# A nanobody against the ribosome maturation factor RimP

The starting design was a nanobody that sat against the C-terminal stretch of RimP, a ribosome maturation factor from Bacteroidales, using all three CDRs and part of its framework. The structures and binding outcomes described here were computed, and none was measured.

RimP sequence: MINREDMKKCAEQVLAGTGRLFLVDIEISKDNNIDITIESDKDSVTIDDCIWLSGVIGERFDRDMEDYELTVGSAGLDSPFKVPGQYAKAVGSMVEVKLKGGKKITGKLLQADEDGITLDYERLESAEGKKRKIRTEVTEKFGFETVNSVKYHISFE

Starting nanobody: QVQLQESGGGLVQAGGSLRLSCAASGRTFSVYAYGWFRQAPGKEREFVAAILTGNDLTYDADSVKGRFAISRDNAKNTVYLQMNSLKPEDTAVYYCAADARSVDEDELGDLAYWGQGTQVTVSS

A model of the two together, with the target as the first chain:
């Protein structure tokens, strides 16, 4: 039986040794289909990174002892952030924030810390004496307790 | 407003390489992502690669992963697509795209800007 915590600790330790890669997620299905998601703190994950990690995991977790299928990949642009490293990397980028009430806000991620995120976004507000609403720039901190998900925002129409 | 002009397309043999360029002009400071898309005859336009201006994070479609690389030169306002190990299936019109905040004062959202496209033909 593949132990998720053992594989997670192994992956975290090995990735930390690179000084650039970190673990985003590890999922193990009932059929021993294992998906490891990694990310780089400064650049992009390469195919060589994925092959390398697959080899290291395969040496530690012998398939002759227990059969499994392993896939190593990077997080997609449409994937919600799962770990602090993804938030840190995204500072300065446009993100979509889905609040727990279902409201969605798109804006620039200014800061992320242990408690939440700070977002620079726009909203339309009524101005006194004006017939039209105007765009107003807002800086606001959202505690993680109010946030359902955060992901990169890209829209090509 | 953002204007995009692609160049660098052409005819290349399978296994060859080609680099596409996309020159951006206008309100480029409002752009938060650039991308490349492609469209083969009779097919829907498909995503190829993107680069985020905030942190230069890149993302590739699975069909081109390991073969194509998007990059940018901030000083020249130019986005590149390096295409290696080309296959006949890569034959398409390649479009540069930019994602930018709307400038319309009474509307929130993004505007997508597209170039005219450049033809890439890969012969066997």

Numbering is sequential along each chain and follows no antibody scheme. Nanobody residues F37, A97, D99, A112 and W114 gathered around RimP F156, while Y32 and D110 both hydrogen-bonded to RimP H153. CDR2 covered the target's S44, L77, K89 and Y152, and the middle of CDR3 reached its E122 to L124 and R135. Each new design was made from, and compared with, the best so far, called the template.

## Design 1: Y32Q

Y32Q, in CDR1, was predicted to impair binding. The tyrosine had packed against RimP M94 and H153 and hydrogen-bonded to the histidine. Glutamine kept only the M94 contact, suggesting that a flexible amide could not stand in for a ring spanning both residues.

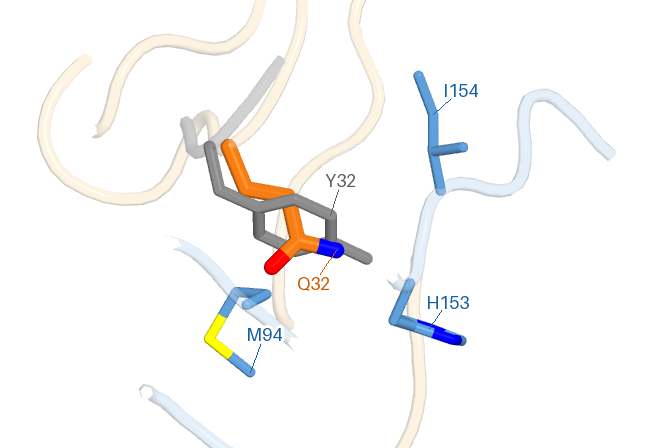
Y32Q near RimP M94, H153 and I154, with the old side chain gray, the new one orange and target residues blue. The close-ups each come from a single predicted structure, whose polar contacts are dashed; some don't hold up in repeat predictions, and the text doesn't count them.

## Design 2: D110Q

The CDR3 replacement D110Q was predicted to improve binding, and this design became the template. Like aspartate, glutamine lay against RimP H153 and hydrogen-bonded to it. Elsewhere, nanobody L57 gained contact with RimP S44. Removing a charge may have eased burial of the side chain, but the contacts offered no clear explanation.

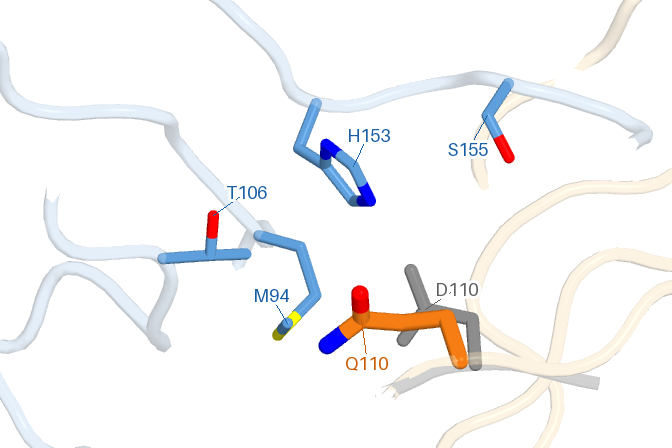
D110Q beside RimP M94, T106, H153 and S155.

## Design 3: Y32W, N55Q and D106V

Together, Y32W, N55Q and D106V were predicted to impair binding greatly. Tryptophan still covered RimP M94 and H153 but made no hydrogen bond to the histidine. Q55 kept the bond to the target's K89 backbone and traded one with Y152 for one with the V91 backbone. Position 106 stayed peripheral. Either lost bond could have mattered, but their effects could not be separated.

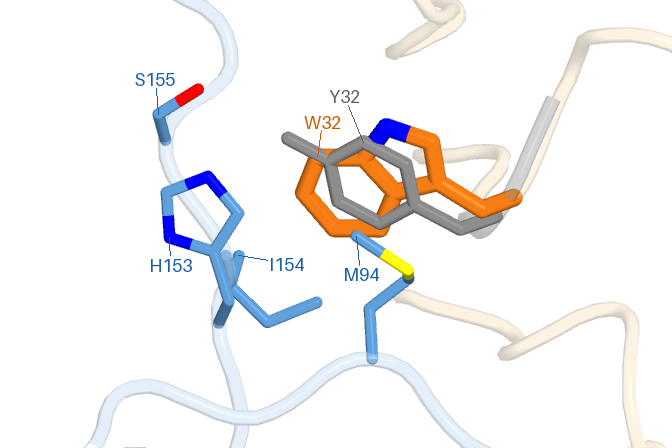
Y32W beside RimP M94 and H153 to S155.

## Design 4: Y32I

On its own, Y32I was predicted to impair binding severely. Isoleucine retained contact with RimP M94 and H153, but its side chain could not hydrogen-bond. Hydrophobic contact alone was apparently insufficient at this position.

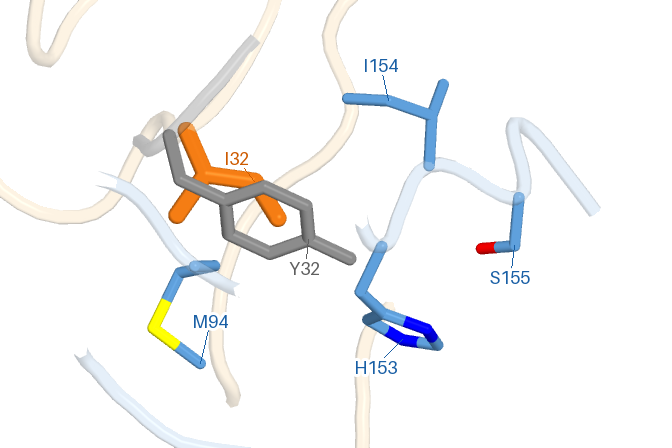
Y32I with RimP M94 and H153 to S155.

## Design 5: V103D

Predicted binding was essentially unchanged by V103D, and the template stayed as it was. Both valine and aspartate only grazed RimP R135, so the new negative charge formed no salt bridge. Nanobody L108 gained contact with that arginine, without evident benefit.

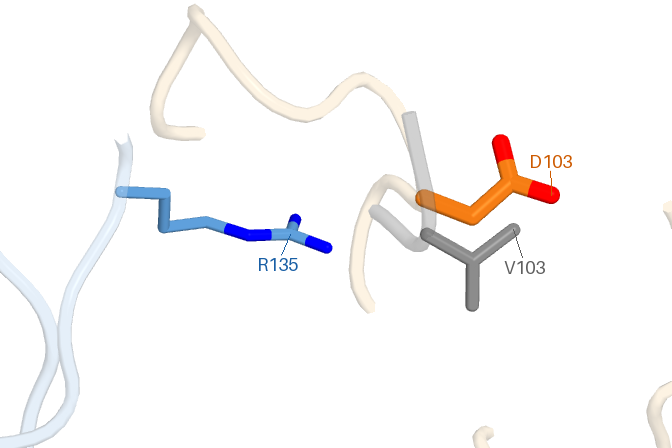
V103D near RimP R135.

## Design 6: Y32M, G54S and T58E

The combination of Y32M, G54S and T58E was predicted to impair binding sharply. Methionine reached RimP M94 but not H153. S54 added a hydrogen bond to RimP S93, whereas E58 held RimP S44 only through its own backbone. Nanobody N55 and D99 also lost bonds to the target backbone at K89 and F156, respectively. These scattered losses probably outweighed the new bond.

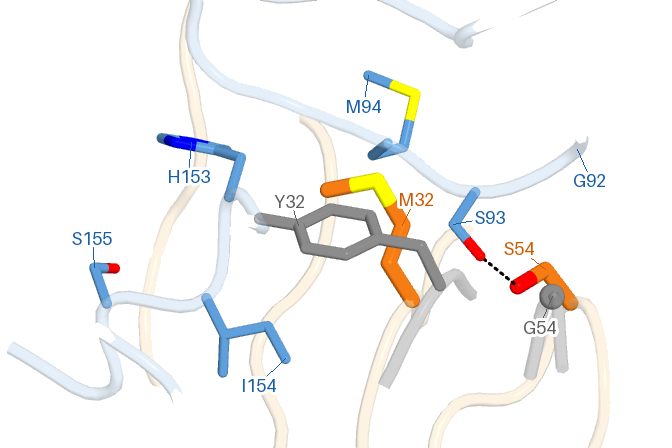
Y32M and G54S near RimP G92 to M94 and H153 to S155.

## Design 7: A98M

A98M, at the base of CDR3, was predicted to impair binding. Methionine made no more of RimP F156 than alanine had, while nanobody Y32 lost its hold on RimP H153 and nanobody A50 lost contact with F156. The added bulk may have disturbed the surrounding loops.

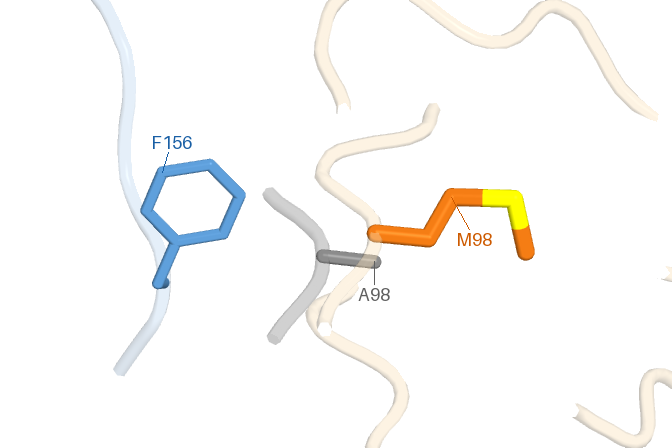
A98M near RimP F156.

## Design 8: T58V, D99Y and S102K

Combining T58V, D99Y and S102K was predicted to impair binding heavily. In the template, T58 had hydrogen-bonded to RimP S44, D99 to the backbone of S155 and F156, and the backbone of S102 to R135. The new complex could not be modelled reliably, so the outcome could not be traced to any contact or single replacement.

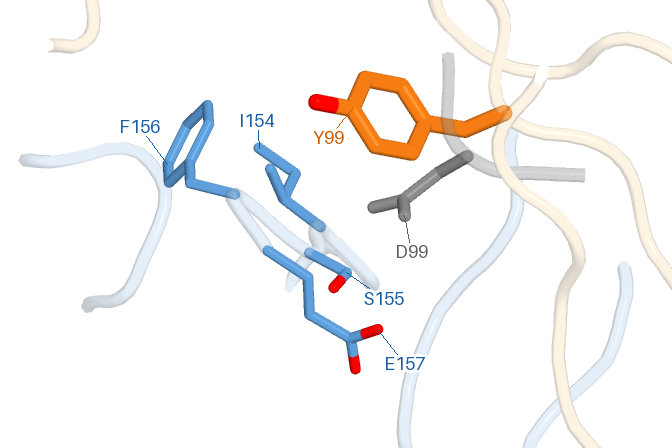
D99Y with RimP I154 to E157.

## Design 9: D99L

D99L was predicted to impair binding by a wide margin. Aspartate had hydrogen-bonded to the backbone of RimP S155 and F156. Leucine lay along I154 to F156 without those bonds, and nanobody A50, Y59 and A112 each lost a contact. This stretch of target backbone seemed to need a polar partner.

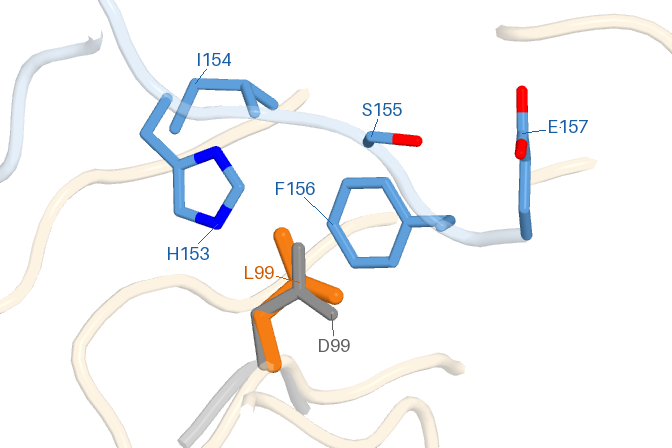
D99L alongside RimP H153 to E157.

## Design 10: V103E

V103E left predicted binding about the same and was not carried forward. Despite its longer reach, glutamate still only brushed RimP R135, consistent with a tolerant position at the rim of the interface.

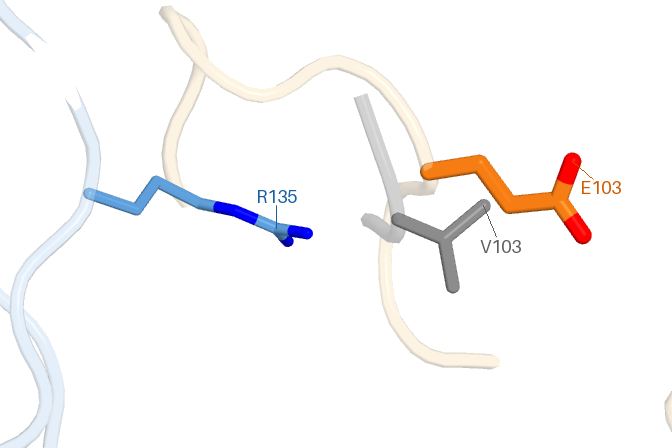
V103E near RimP R135.

## Design 11: Y34M, L52D and L57H

With Y34M, L52D and L57H, predicted binding hardly moved, and the template was retained. Position 34 remained at the fringe of RimP F156. D52 exchanged packing against RimP Y152 for a hydrogen bond to S93, and H57 kept the target's K89 while releasing S44 and Y152. The polar gain may have offset the lost packing.

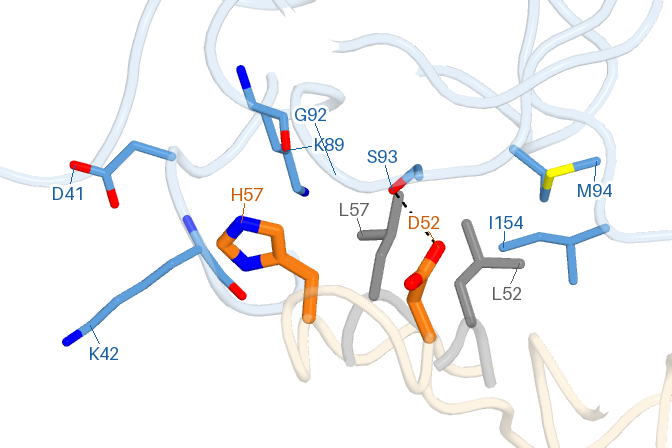
L57H and L52D near RimP K42, K89, S93 and I154.

## Design 12: L52W, L57M and Y59F

The CDR2 replacements L52W, L57M and Y59F were predicted to impair binding. Tryptophan spread beyond RimP Y152 onto L77, S93 and I154, methionine let go of S44, and phenylalanine stayed on G76 and L77. New hydrogen bonds formed nearby, but nanobody N55 lost its bond to RimP Y152, and the T58 backbone its bond to RimP S44. The broader packing may have come at the expense of the loop's fit.

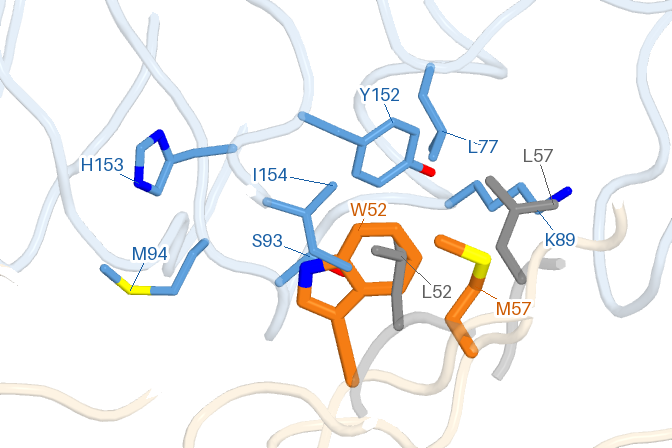
L52W and L57M among RimP L77, K89, S93, Y152 and I154.

## Design 13: D99T, V103D and Q110D

Together, D99T, V103D and Q110D were predicted to improve binding, and all three passed into the new template. Threonine stayed against RimP S155 and F156, keeping the backbone hydrogen bond to S155 but not to F156. The restored D110 held RimP H153 and also touched S155, while D103 remained marginal. Nanobody Y32 gained packing against RimP I154 and a bond to the S155 backbone, and R101 reached RimP T106.

Since V103D alone had been neutral and glutamine had earlier been favored at 110, D99T was a plausible contributor, but no design isolated it.

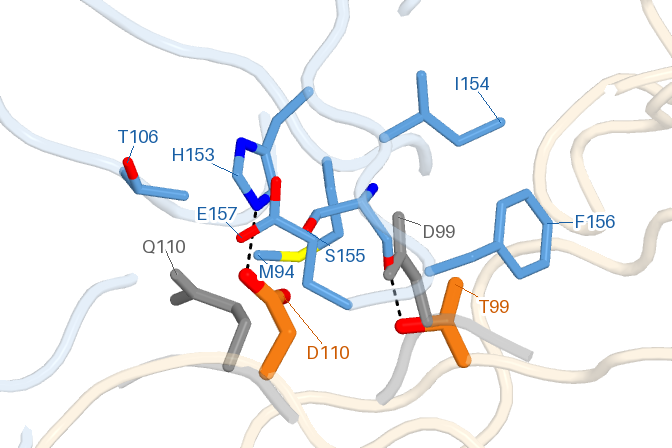
D99T and Q110D near RimP M94, T106 and H153 to E157.

## Design 14: Y32S

Y32S was predicted to impair binding drastically. Serine scarcely reached RimP M94 and gave up all the tyrosine's contacts with H153, I154 and S155. New CDR3 contacts with RimP E122 and R135 did not compensate. A hydroxyl was apparently of little use without the ring to position it.

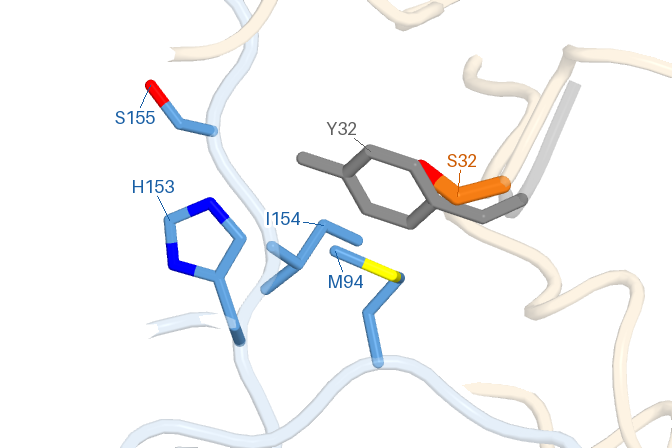
Y32S beside RimP M94 and H153 to S155.

## Design 15: Y32Q, A97I and A112S

As a set, Y32Q, A97I and A112S were predicted to impair binding greatly. Glutamine again kept only RimP M94. I97 remained against RimP F156, while S112 left that ring for E157 and bonded to its backbone. Y32Q had been unfavorable alone and probably contributed, although the changes around F156 could have added to the cost.

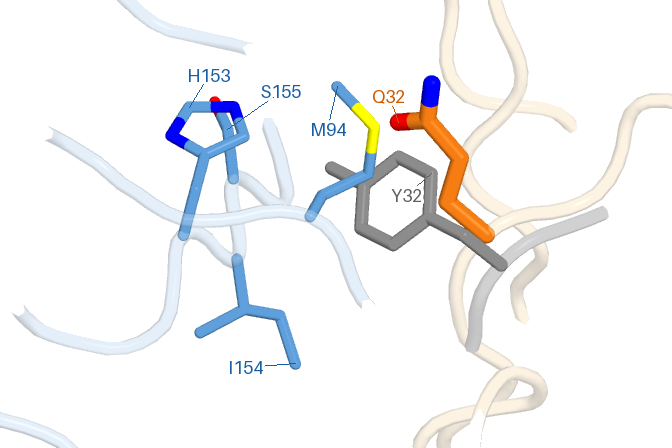
Y32Q with RimP M94 and H153 to S155.

## Design 16: T99L

The replacement T99L was predicted to impair binding. Leucine added contact with RimP I154 but forfeited the hydrogen bond to the S155 backbone, and nanobody Y32 lost its contacts with both residues. As with D99L, extra hydrophobic surface seemed a poor exchange for a polar group.

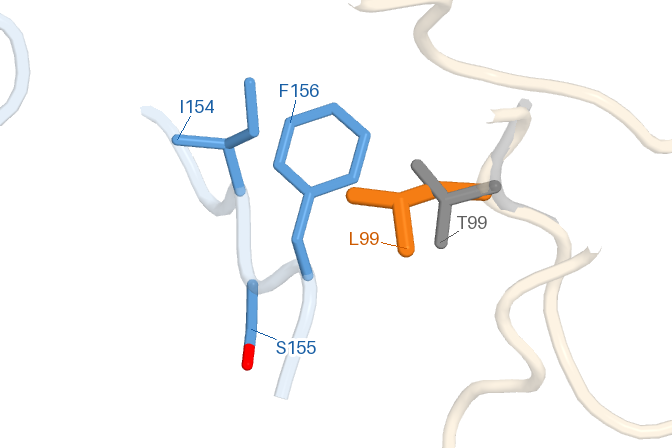
T99L alongside RimP I154, S155 and F156.

## Design 17: D110G

D110G was predicted to impair binding severely. Removing the side chain cost the hydrogen bond to RimP H153 and the packing against H153 and S155. Nanobody Y32 also lost its grip on RimP I154 and S155, suggesting that residue 110 helped organize this patch. Glycine's flexibility may have loosened CDR3 as well.

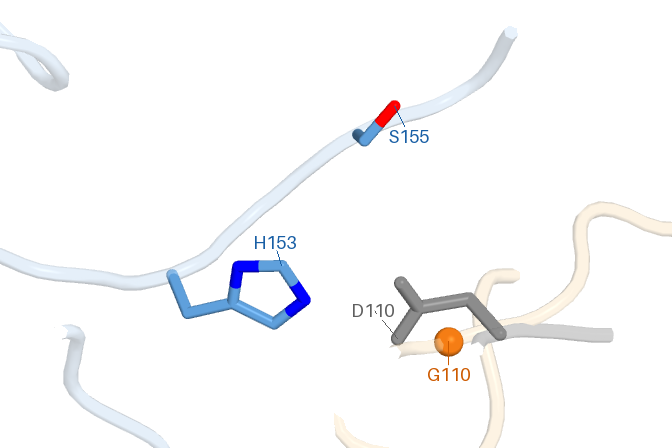
D110G near RimP H153 and S155.

## The final design

Design 13 was the best overall and was predicted to improve binding greatly over the start, with a confidently modelled interface. Because position 110 had returned to aspartate, it differed from the starting nanobody only by D99T and V103D.

Final nanobody: QVQLQESGGGLVQAGGSLRLSCAASGRTFSVYAYGWFRQAPGKEREFVAAILTGNDLTYDADSVKGRFAISRDNAKNTVYLQMNSLKPEDTAVYYCAATARSDDEDELGDLAYWGQGTQVTVSS

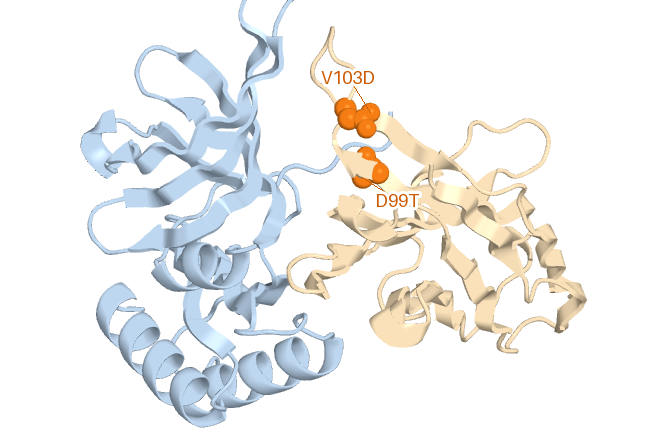
The whole final complex, with RimP pale blue, the nanobody pale orange and the changed side chains, T99 and D103, as orange spheres.

## What RimP wants from a binder

The predictions favored a binder that combined packing with hydrogen bonds along RimP H153 to F156. At nanobody position 32 they favored tyrosine, probably because its ring covered M94 and H153 while its hydroxyl supplied polar contacts. Position 99 suited a small polar residue able to bond to the target backbone, threonine in the best design. Position 110 suited aspartate or glutamine, both of which engaged RimP H153.

Nanobody F37, A97, A112 and W114 provided a hydrophobic seat for RimP F156, though none was tested individually. CDR2 tolerated one more polar combination, and position 103 accepted valine or either acid without a clear preference.

The predictions argued against replacing Y32, and against leucine at 99, methionine at 98 or glycine at 110. Designs that gained packing while surrendering established hydrogen bonds often fared worse, and every modelled loss of a hydrogen bond to RimP H153 came with weaker predicted binding.